Antibody Fv variants against deoxyuridine 5'-triphosphate nucleotidohydrolase

The target is deoxyuridine 5'-triphosphate nucleotidohydrolase from Geobacter metallireducens.

Target sequence: MERCVVKVRRVRGGDQNLPCYMTVHAAGMDLCADLVDDLVLNPGERKLVPTGLAIALPDGFEAQIRPRSGLALKHGIALVNSPGTIDPDYRGEIGVILINHGSEPFVVRRGERIAQMVFAPFARAELVEVDELDETARGEGGFGHTGR

Starting Fv, numbered sequentially along each chain: VH: EVQLVESGGGLVQPGGSLRLSCAASGFTFSDYLMNWVRQAPGKGLEWVGEIYSEFFGGTTHYAESVKGRFTISRDDSKNSLYLQMNSLKTEDTAVYYCARSKLKDFFIVFYTNGLDPWGQGTTVTVSS VL: DIVMTQTPLSLSVTPGQPASISCKSSQSLVVSKGKSALNWVLQKPGQSPQRLIYESSNRDSGVPDRFSGSGSGTDFTLKISRVEAEDVGVYYCMQSLFLPTFGQGTKLEIK

Here is the predicted structure of the unmutated complex.
């Protein structure tokens, strides 16, 4: 498992806990709401929930912001802006737009775990235009017998 | 025409309280973040705090120098922004401006494009 | 907090000559795809502040084209190609990436 060093800043100061992996094998860290007061999402509403955090990724790595499955299953809460990709040179505060697809009001409490953040290496593609996408086939029929 | 007009400034003793108002017109007030900025006599500009629209959760944030003493509120039905100032200190003497900001690029990373427009300001003097 | 440092703090310019003001931030202000959350504000004598430039280089409506903003990340410049008498005032840079902070201001005067 490759380790990358990610710098993190609390954008408004404070003492909220930084994200951590919930288990040794977890792929993501939980992001928490940085709210002064609880925020109510009525059915069909969407609202921005700030996390109070900004990050700086090393070159070659991205971060993606994804829904928590528990909120989706139990409460019908989704992220409008998911998956959200953070490039290495982005410095803005991470903000999550939650939407309530459920039938009951949902209260986002201060410190609520509202999303997960996953780090991954990425590739920069070089596109090469070609006439055909399949390799030239060898065989009795002449087409499509090998490939990946 | 977009306008912001502050009112409620005046003379107050240290430890006292004062409530400022900002009346907005010429735009859809509920679509914007609102800010308070102050300028002490002969000094530069100092951001005081902000309040998000209800669409963005109505969240408030404050400069450390005023946290716990000042409270920002808004009434979108009246196109009005308020600043409640408590436990006032002589250091709070300033012209207070309200200013509008717009949330930009709110996908997963957000910021604002600064403050525009600014009101004309209202003067608060804190002295014994 | 993000510290904004302006240089010079005072500038005296002969009418018709160029002026340049530097602003440095204590951290990168890049927000997306090379955009930076850096703004320039002018406060003319006896007036409230007015935004001139947003997102480091975008002029507000009604701002003369002799004003230009440039820079990215941590280093930013406001240029006035030919200073006029109406340009007198205090120029502030401000970041709007997080909790807004201002530079100290640069007072522009006419010689």
């Amino acid at each position: 498992m490759e380790r990358c060093v990610v710098k993190v800043r609390r954008v408004r100061g404070g003492d909220q806990n930084l994200p951590c992996y919930m288990t040794v094998h977890a792929a993501g860290m939980d992001l928490c709401a940085d709210l002064v007061d609880d925020l109510v999402l009525n059915p069909g509403e969407r609202k921005l929930v700030p996390t109070g955090l900004a990050i700086a990724l090393p070159d070659g790595f991205e971060a993606q912001i994804r829904p928590r499955s528990g909120l989706a299953l139990k409460h019908g809460i989704a992220l409008v802006n998911s998956p959200g990709t953070i490039d290495p040179d982005y410095r803005g505060e991470i903000g999550v737009i939650l939407i309530n697809h459920g039938s009951e009001p949902f209260v986002v409490r201060r410190g609520e775990r509202i999303a997960q953040m996953v780090f991954a290496p990425f590739a920069r593609a070089e596109l090469v235009e070609v006439d055909e996408l399949d390799e030239t086939a060898r065989g009795e029929g002449g087409f499509g017998h090998t490939g990946r | 025409e977009v306008q912001l007009v502050e009112s409620g400034g005046g003379l107050v003793q240290p430890g006292g309280s004062l409530r400022l108002s900002c009346a907005a017109s010429g735009f859809t007030f509920s679509d914007y973040l609102m800010n308070w900025v102050r300028q002490a006599p002969g000094k530069g500009l100092e951001w005081v705090g902000e309040i998000y629209s209800e669409f963005f959760g109505g969240t408030t944030h404050y400069a450390e120098s005023v946290k716990g003493r000042f409270t920002i509120s808004r009434d979108d039905s009246k196109n009005s922004l308020y600043l409640q100032m408590n436990s006032l200190k002589t250091e709070d003497t300033a012209v207070y401006y309200c200013a509008r900001s717009k949330l930009k690029d709110f996908f997963i990373v957000f910021y604002t494009n600064g403050l525009d427009p600014w009101g004309q300001g209202t003067t608060v003097t804190v002295s014994s | 907090d993000i510290v904004m440092t302006q240089t010079p703090l005072s500038l005296s310019v002969t009418p018709g000559q160029p002026a340049s003001i530097s602003c440095k931030s204590s951290q990168s202000l890049v927000v997306s795809k090379g955009k930076s959350a850096l703004n320039w504000v002018l406060q003319k004598p006896g007036q409230s502040p007015q935004r001139l430039i947003y997102e480091s280089s975008n002029r507000d409506s009604g701002v003369p084209d002799r004003f230009s903003g440039s820079g990215s990340g941590t280093d930013f410049t406001l240029k006035i190609s030919r200073v006029e008498a109406e340009d007198v005032g205090v120029y502030y840079c401000m970041q709007s990436l997080f909790l807004p902070t201002f530079g100290q201001g640069t007072k522009l005067e006419i010689k």

All structures and binding outcomes here are computed predictions, not measurements.

Q: The starting Fv is our first template, meaning the best design so far. It has no reliable placement on the target, so its contacts are unknown. Suppose VL L97D were present in CDR-L3. Would predicted binding be poorer?

A: Yes, poorer. A nonpolar side chain becomes a negatively charged one, but this design cannot be placed reliably either, so no contact explains the drop.

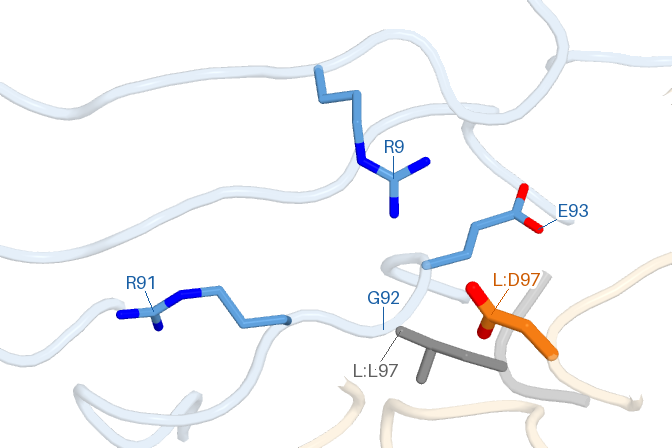
VL L97D near target R9, R91 and E93, with the old side chain gray, the new one orange and target residues blue. In every panel, a dashed line is a polar contact in that particular model; only those that persist from model to model count as bonds in the text.

Q: Is it true that VH V109K + VL F98Q, in CDR-H3 and CDR-L3, would leave binding unaffected?

A: No, predicted binding drops, and the placement stays uncertain. Both mutations replace hydrophobic side chains with ones that are costlier to bury, though neither can be blamed alone.

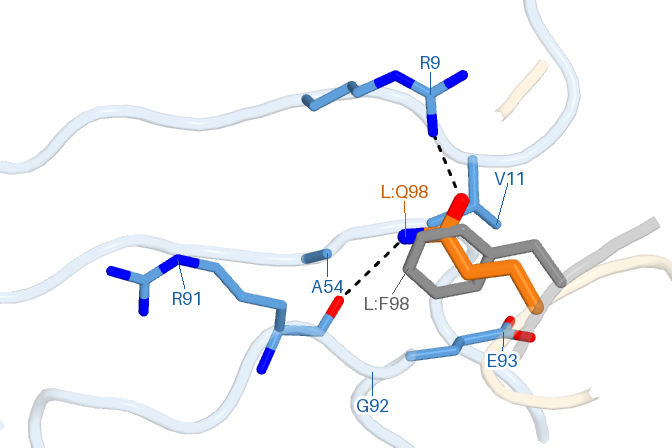
VL F98Q with target R9, V11, A54 and E93.

Q: I need a binder at least as good as the template. Does VH F110T + VL L97Y, in the same loops, clear that bar?

A: No, it is predicted to fall short. One loop loses an aromatic ring and the other gains one. Without a dependable model of the complex, the cause remains open.

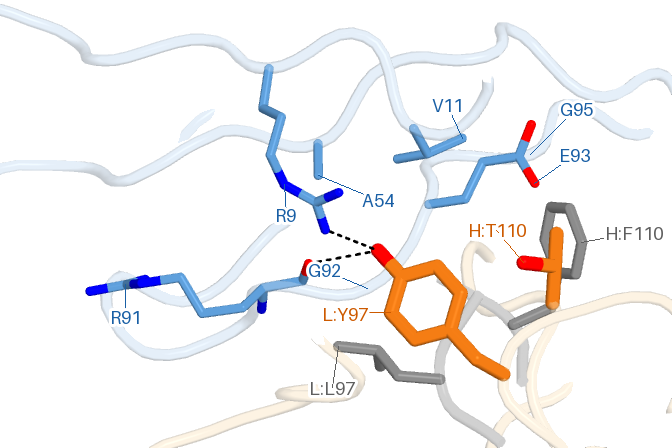
VH F110T + VL L97Y with target R9, R91, E93 and G95.

Q: Suppose VH F55E + VL F98Q were present, replacing phenylalanines in CDR-H2 and CDR-L3. Would this be a poorer binder?

A: Yes, a poorer one in the prediction, again with unresolved contacts. Both designs containing VL F98Q lose ground, which may mean that ring is useful, but each carries another mutation.

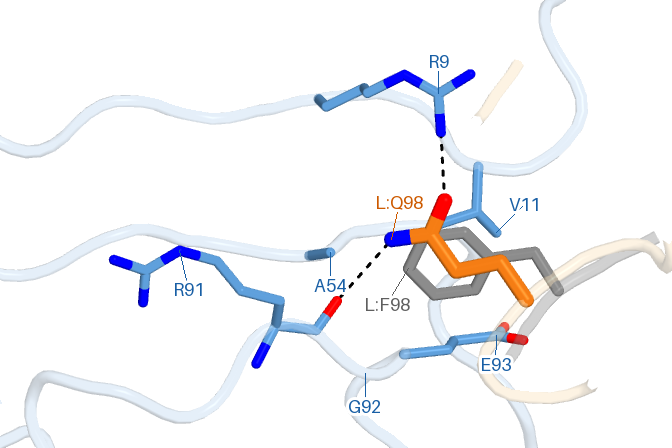
VL F98Q beside target V11, A54, R91 and E93.

Q: Is it true that VL L97W, which installs a large aromatic side chain, would make no difference?

A: No, binding is expected to weaken, and no clear binding mode shows why. Since aspartate also does worse here, the position may prefer a nonpolar side chain of moderate size.

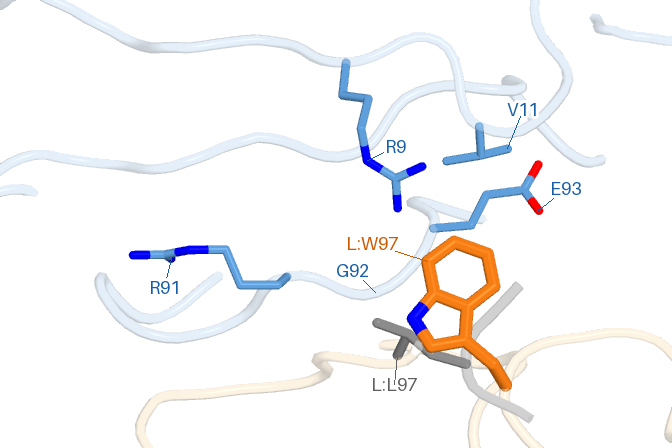
VL L97W with target R9, V11, R91 and E93.

Q: Does VH V109L, which enlarges a CDR-H3 side chain by one carbon, at least match the template?

A: No, its predicted binding falls short. The contacts are still uncertain, but both residues are hydrophobic, so valine's size or its branching near the backbone may matter.

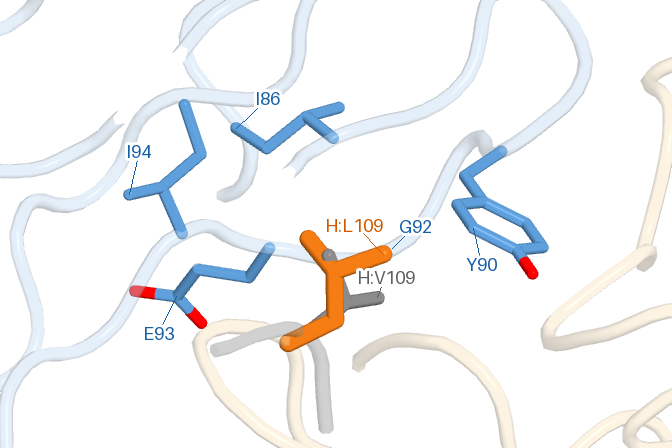
VH V109L with target I86, Y90 and G92.

Q: Suppose VH F107G were present, removing a CDR-H3 side chain altogether. Would the Fv become a poorer binder?

A: No, it is predicted to be a better one, and it becomes the template. The Fv now takes a definite position, with the backbone of VH G107 hydrogen bonding to target N81. Glycine probably makes room for a close approach, or allows a bend that other residues resist.

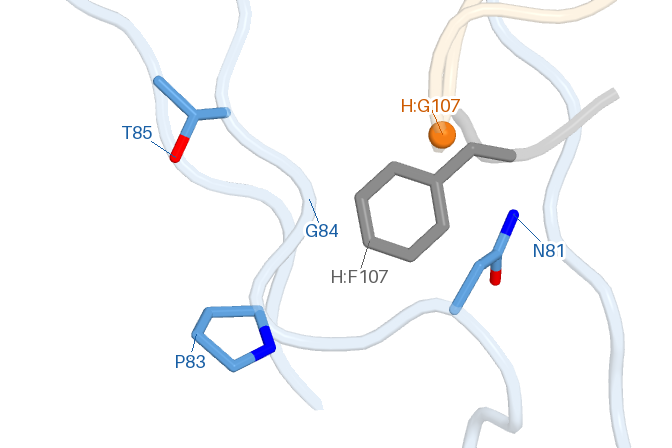
VH F107G with target N81, P83, G84 and T85.

Q: In this template, VH V109 rests against target I86, Y90 and G92. Is it true that VH V109R would leave binding unaffected?

A: No, predicted binding drops sharply, and the definite placement is lost. A long, charged arginine seems ill suited to a snug, largely nonpolar spot. A need for something compact would also fit the earlier leucine and lysine designs.

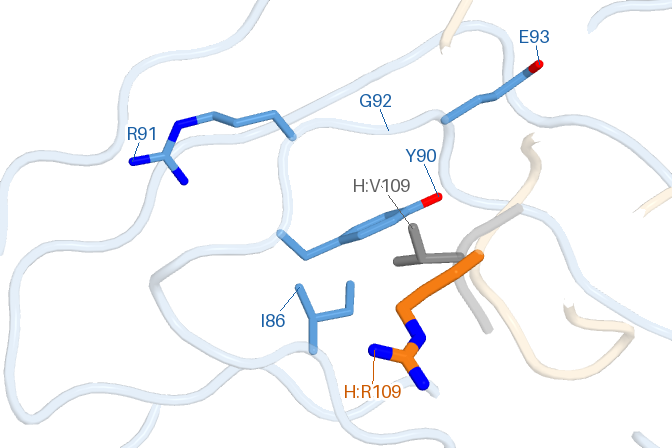
VH V109R with target I86, Y90, G92 and E93.

Q: VH G107 hydrogen bonds to target N81, while VL K33 in CDR-L1 grazes target D89. I need something no worse than the template. Does VH G107L + VL K33T qualify?

A: No, it is predicted to fall far short, and it no longer settles reliably on the target. Renewed bulk at VH 107 is the likely cause, given how phenylalanine fares there, although VL K33T may contribute.

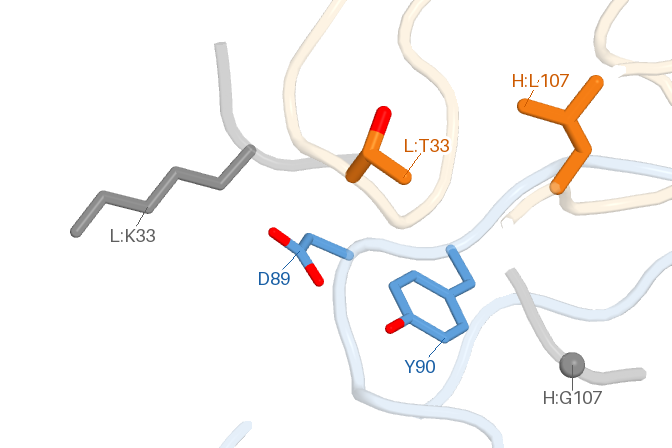
VH G107L + VL K33T laid onto the template's pose, with target D89 and Y90.

Q: In CDR-H3, VH D105 makes no lasting target contact, and VH F106 lies against target Y90. Suppose VH D105L + VH F106N were present. Would binding suffer?

A: No, predicted binding improves greatly, and both mutations join the template. VH L105 brushes target N81 and I97, while VH N106 only skims Y90. Elsewhere, VH F110 gains contact with target P50, and VL V30 meets target D89 and forms a backbone hydrogen bond with R91. VH V109 loses its contact with target Y90.

The new side chains touch so little that the benefit may come from a reseating of the loops. Neither mutation can take the credit alone.

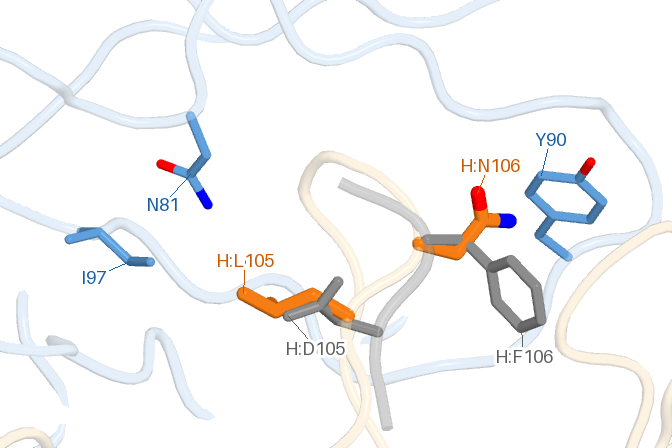
VH D105L + VH F106N with target N81, Y90 and I97.

Q: VH F56 in CDR-H2 leans on target L48. Is it true that VH F56M would leave binding as it is?

A: No, predicted binding rises, and this design becomes the template. Methionine keeps the contact with target L48, and neighboring VH F55 now reaches target I97. A slimmer, flexible side chain plausibly preserves the hydrophobic contact while letting the adjacent ring settle in.

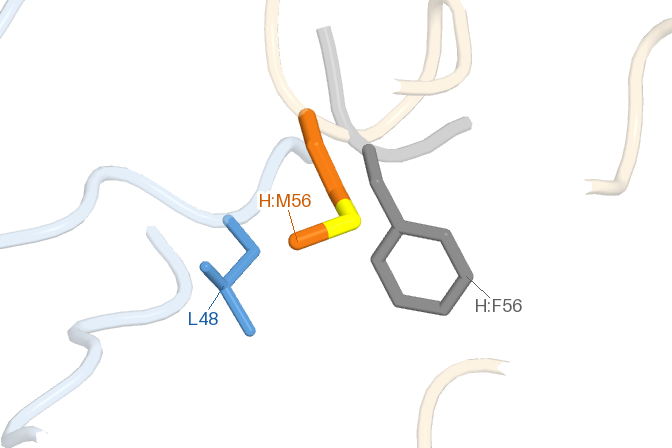
VH F56M with target L48.

Q: VL S32 in CDR-L1 lightly touches target Y90. Does VL S32G meet the bar the template sets?

A: Yes, it roughly matches it in the prediction, though the template keeps serine. Glycine makes similarly faint contact with target Y90, suggesting that the serine hydroxyl adds little.

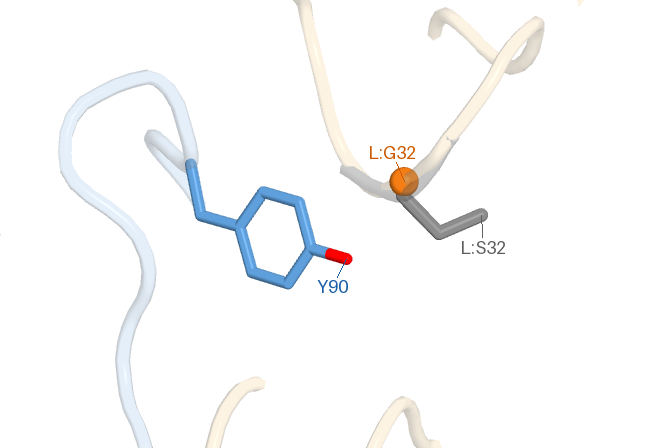
VL S32G with target Y90.

Q: Neighboring VL V31 also just reaches target Y90. Suppose VL V31L were present. Would this be a poorer binder?

A: Yes, it is predicted to be poorer, so valine stays. Leucine has the same marginal contact with target Y90, which leaves the loss unexplained.

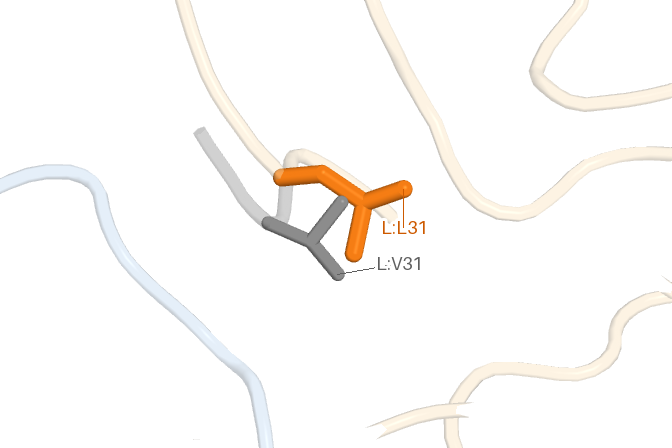
VL V31L, with no target residue close enough to be drawn.

Q: VH I108 nestles among target I65, N81, G84, I86 and G95, and its backbone hydrogen bonds to that of G95. Is it true that VH I108L, a swap between isomers, would leave binding unaffected?

A: No, predicted binding drops. Leucine keeps the hydrogen bond and adds contact with target Q64 and T85, but no longer packs against G95. Isoleucine's branching may fit the hollow better or favor the extended backbone that pairs with a strand. Touching more residues need not mean a better fit.

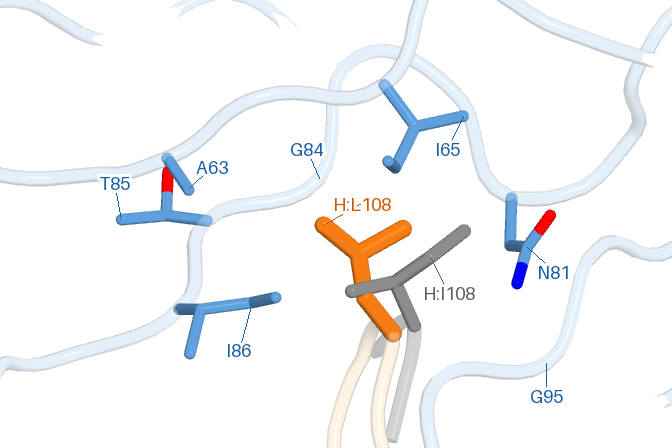
VH I108L with target I65, N81, G84, T85, I86 and G95.

The best design overall carries VH F56M + VH D105L + VH F106N + VH F107G, with VL unchanged. It has a confidently modelled interface and is predicted to bind far better than the start.

Final Fv: VH: EVQLVESGGGLVQPGGSLRLSCAASGFTFSDYLMNWVRQAPGKGLEWVGEIYSEFMGGTTHYAESVKGRFTISRDDSKNSLYLQMNSLKTEDTAVYYCARSKLKLNGIVFYTNGLDPWGQGTTVTVSS VL: DIVMTQTPLSLSVTPGQPASISCKSSQSLVVSKGKSALNWVLQKPGQSPQRLIYESSNRDSGVPDRFSGSGSGTDFTLKISRVEAEDVGVYYCMQSLFLPTFGQGTKLEIK

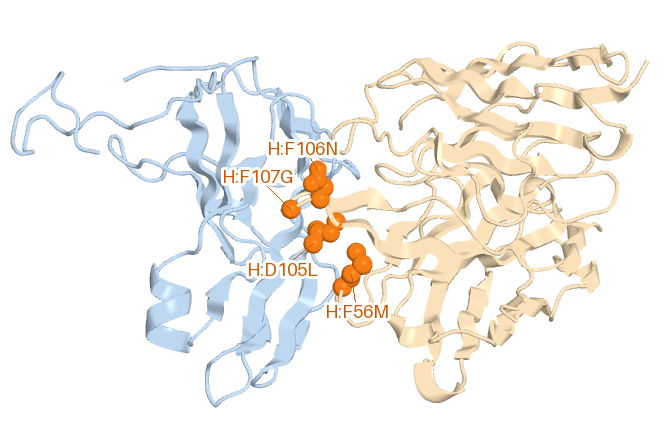
The whole final complex, with the target pale blue, the binder pale orange and side chains that differ from the start as orange spheres.

The predictions favor a CDR-H3 that lies along the target's strand from E93 to I97, with VH I108 and F110 bonding backbone to backbone with target G95 and E93. They favor glycine at VH 107 beside target N81, isoleucine at VH 108 against target I65 and I86, and compact valine at VH 109. The ring of VH F110 covers target L48, P50 and I94, though its contribution is never isolated. Leucine and asparagine at VH 105 and 106 are favored as a pair.

Around this core, the models favor hydrophobic side chains. VH F55 meets target L48 and I97 and bonds to the L48 backbone, while flexible VH M56 and VH L103 also cover L48. VL L97 lies against target R91, and VL F98 against target R9, V11, A54 and E93. Further hydrogen bonds, from positions left unmutated, link VL V30 to target R91, VL Q27 to target R9 and VH H61 to target R12.

The predictions argue against bulk at VH 107, larger or charged residues at VH 109, and aspartate or large aromatics at VL 97. More tentatively, because these mutations come only in pairs, they disfavor polar replacements for VH F55, VH F110 and VL F98. Even conservative swaps deserve caution, since leucine at VH 108, VH 109 or VL 31 lowers predicted binding.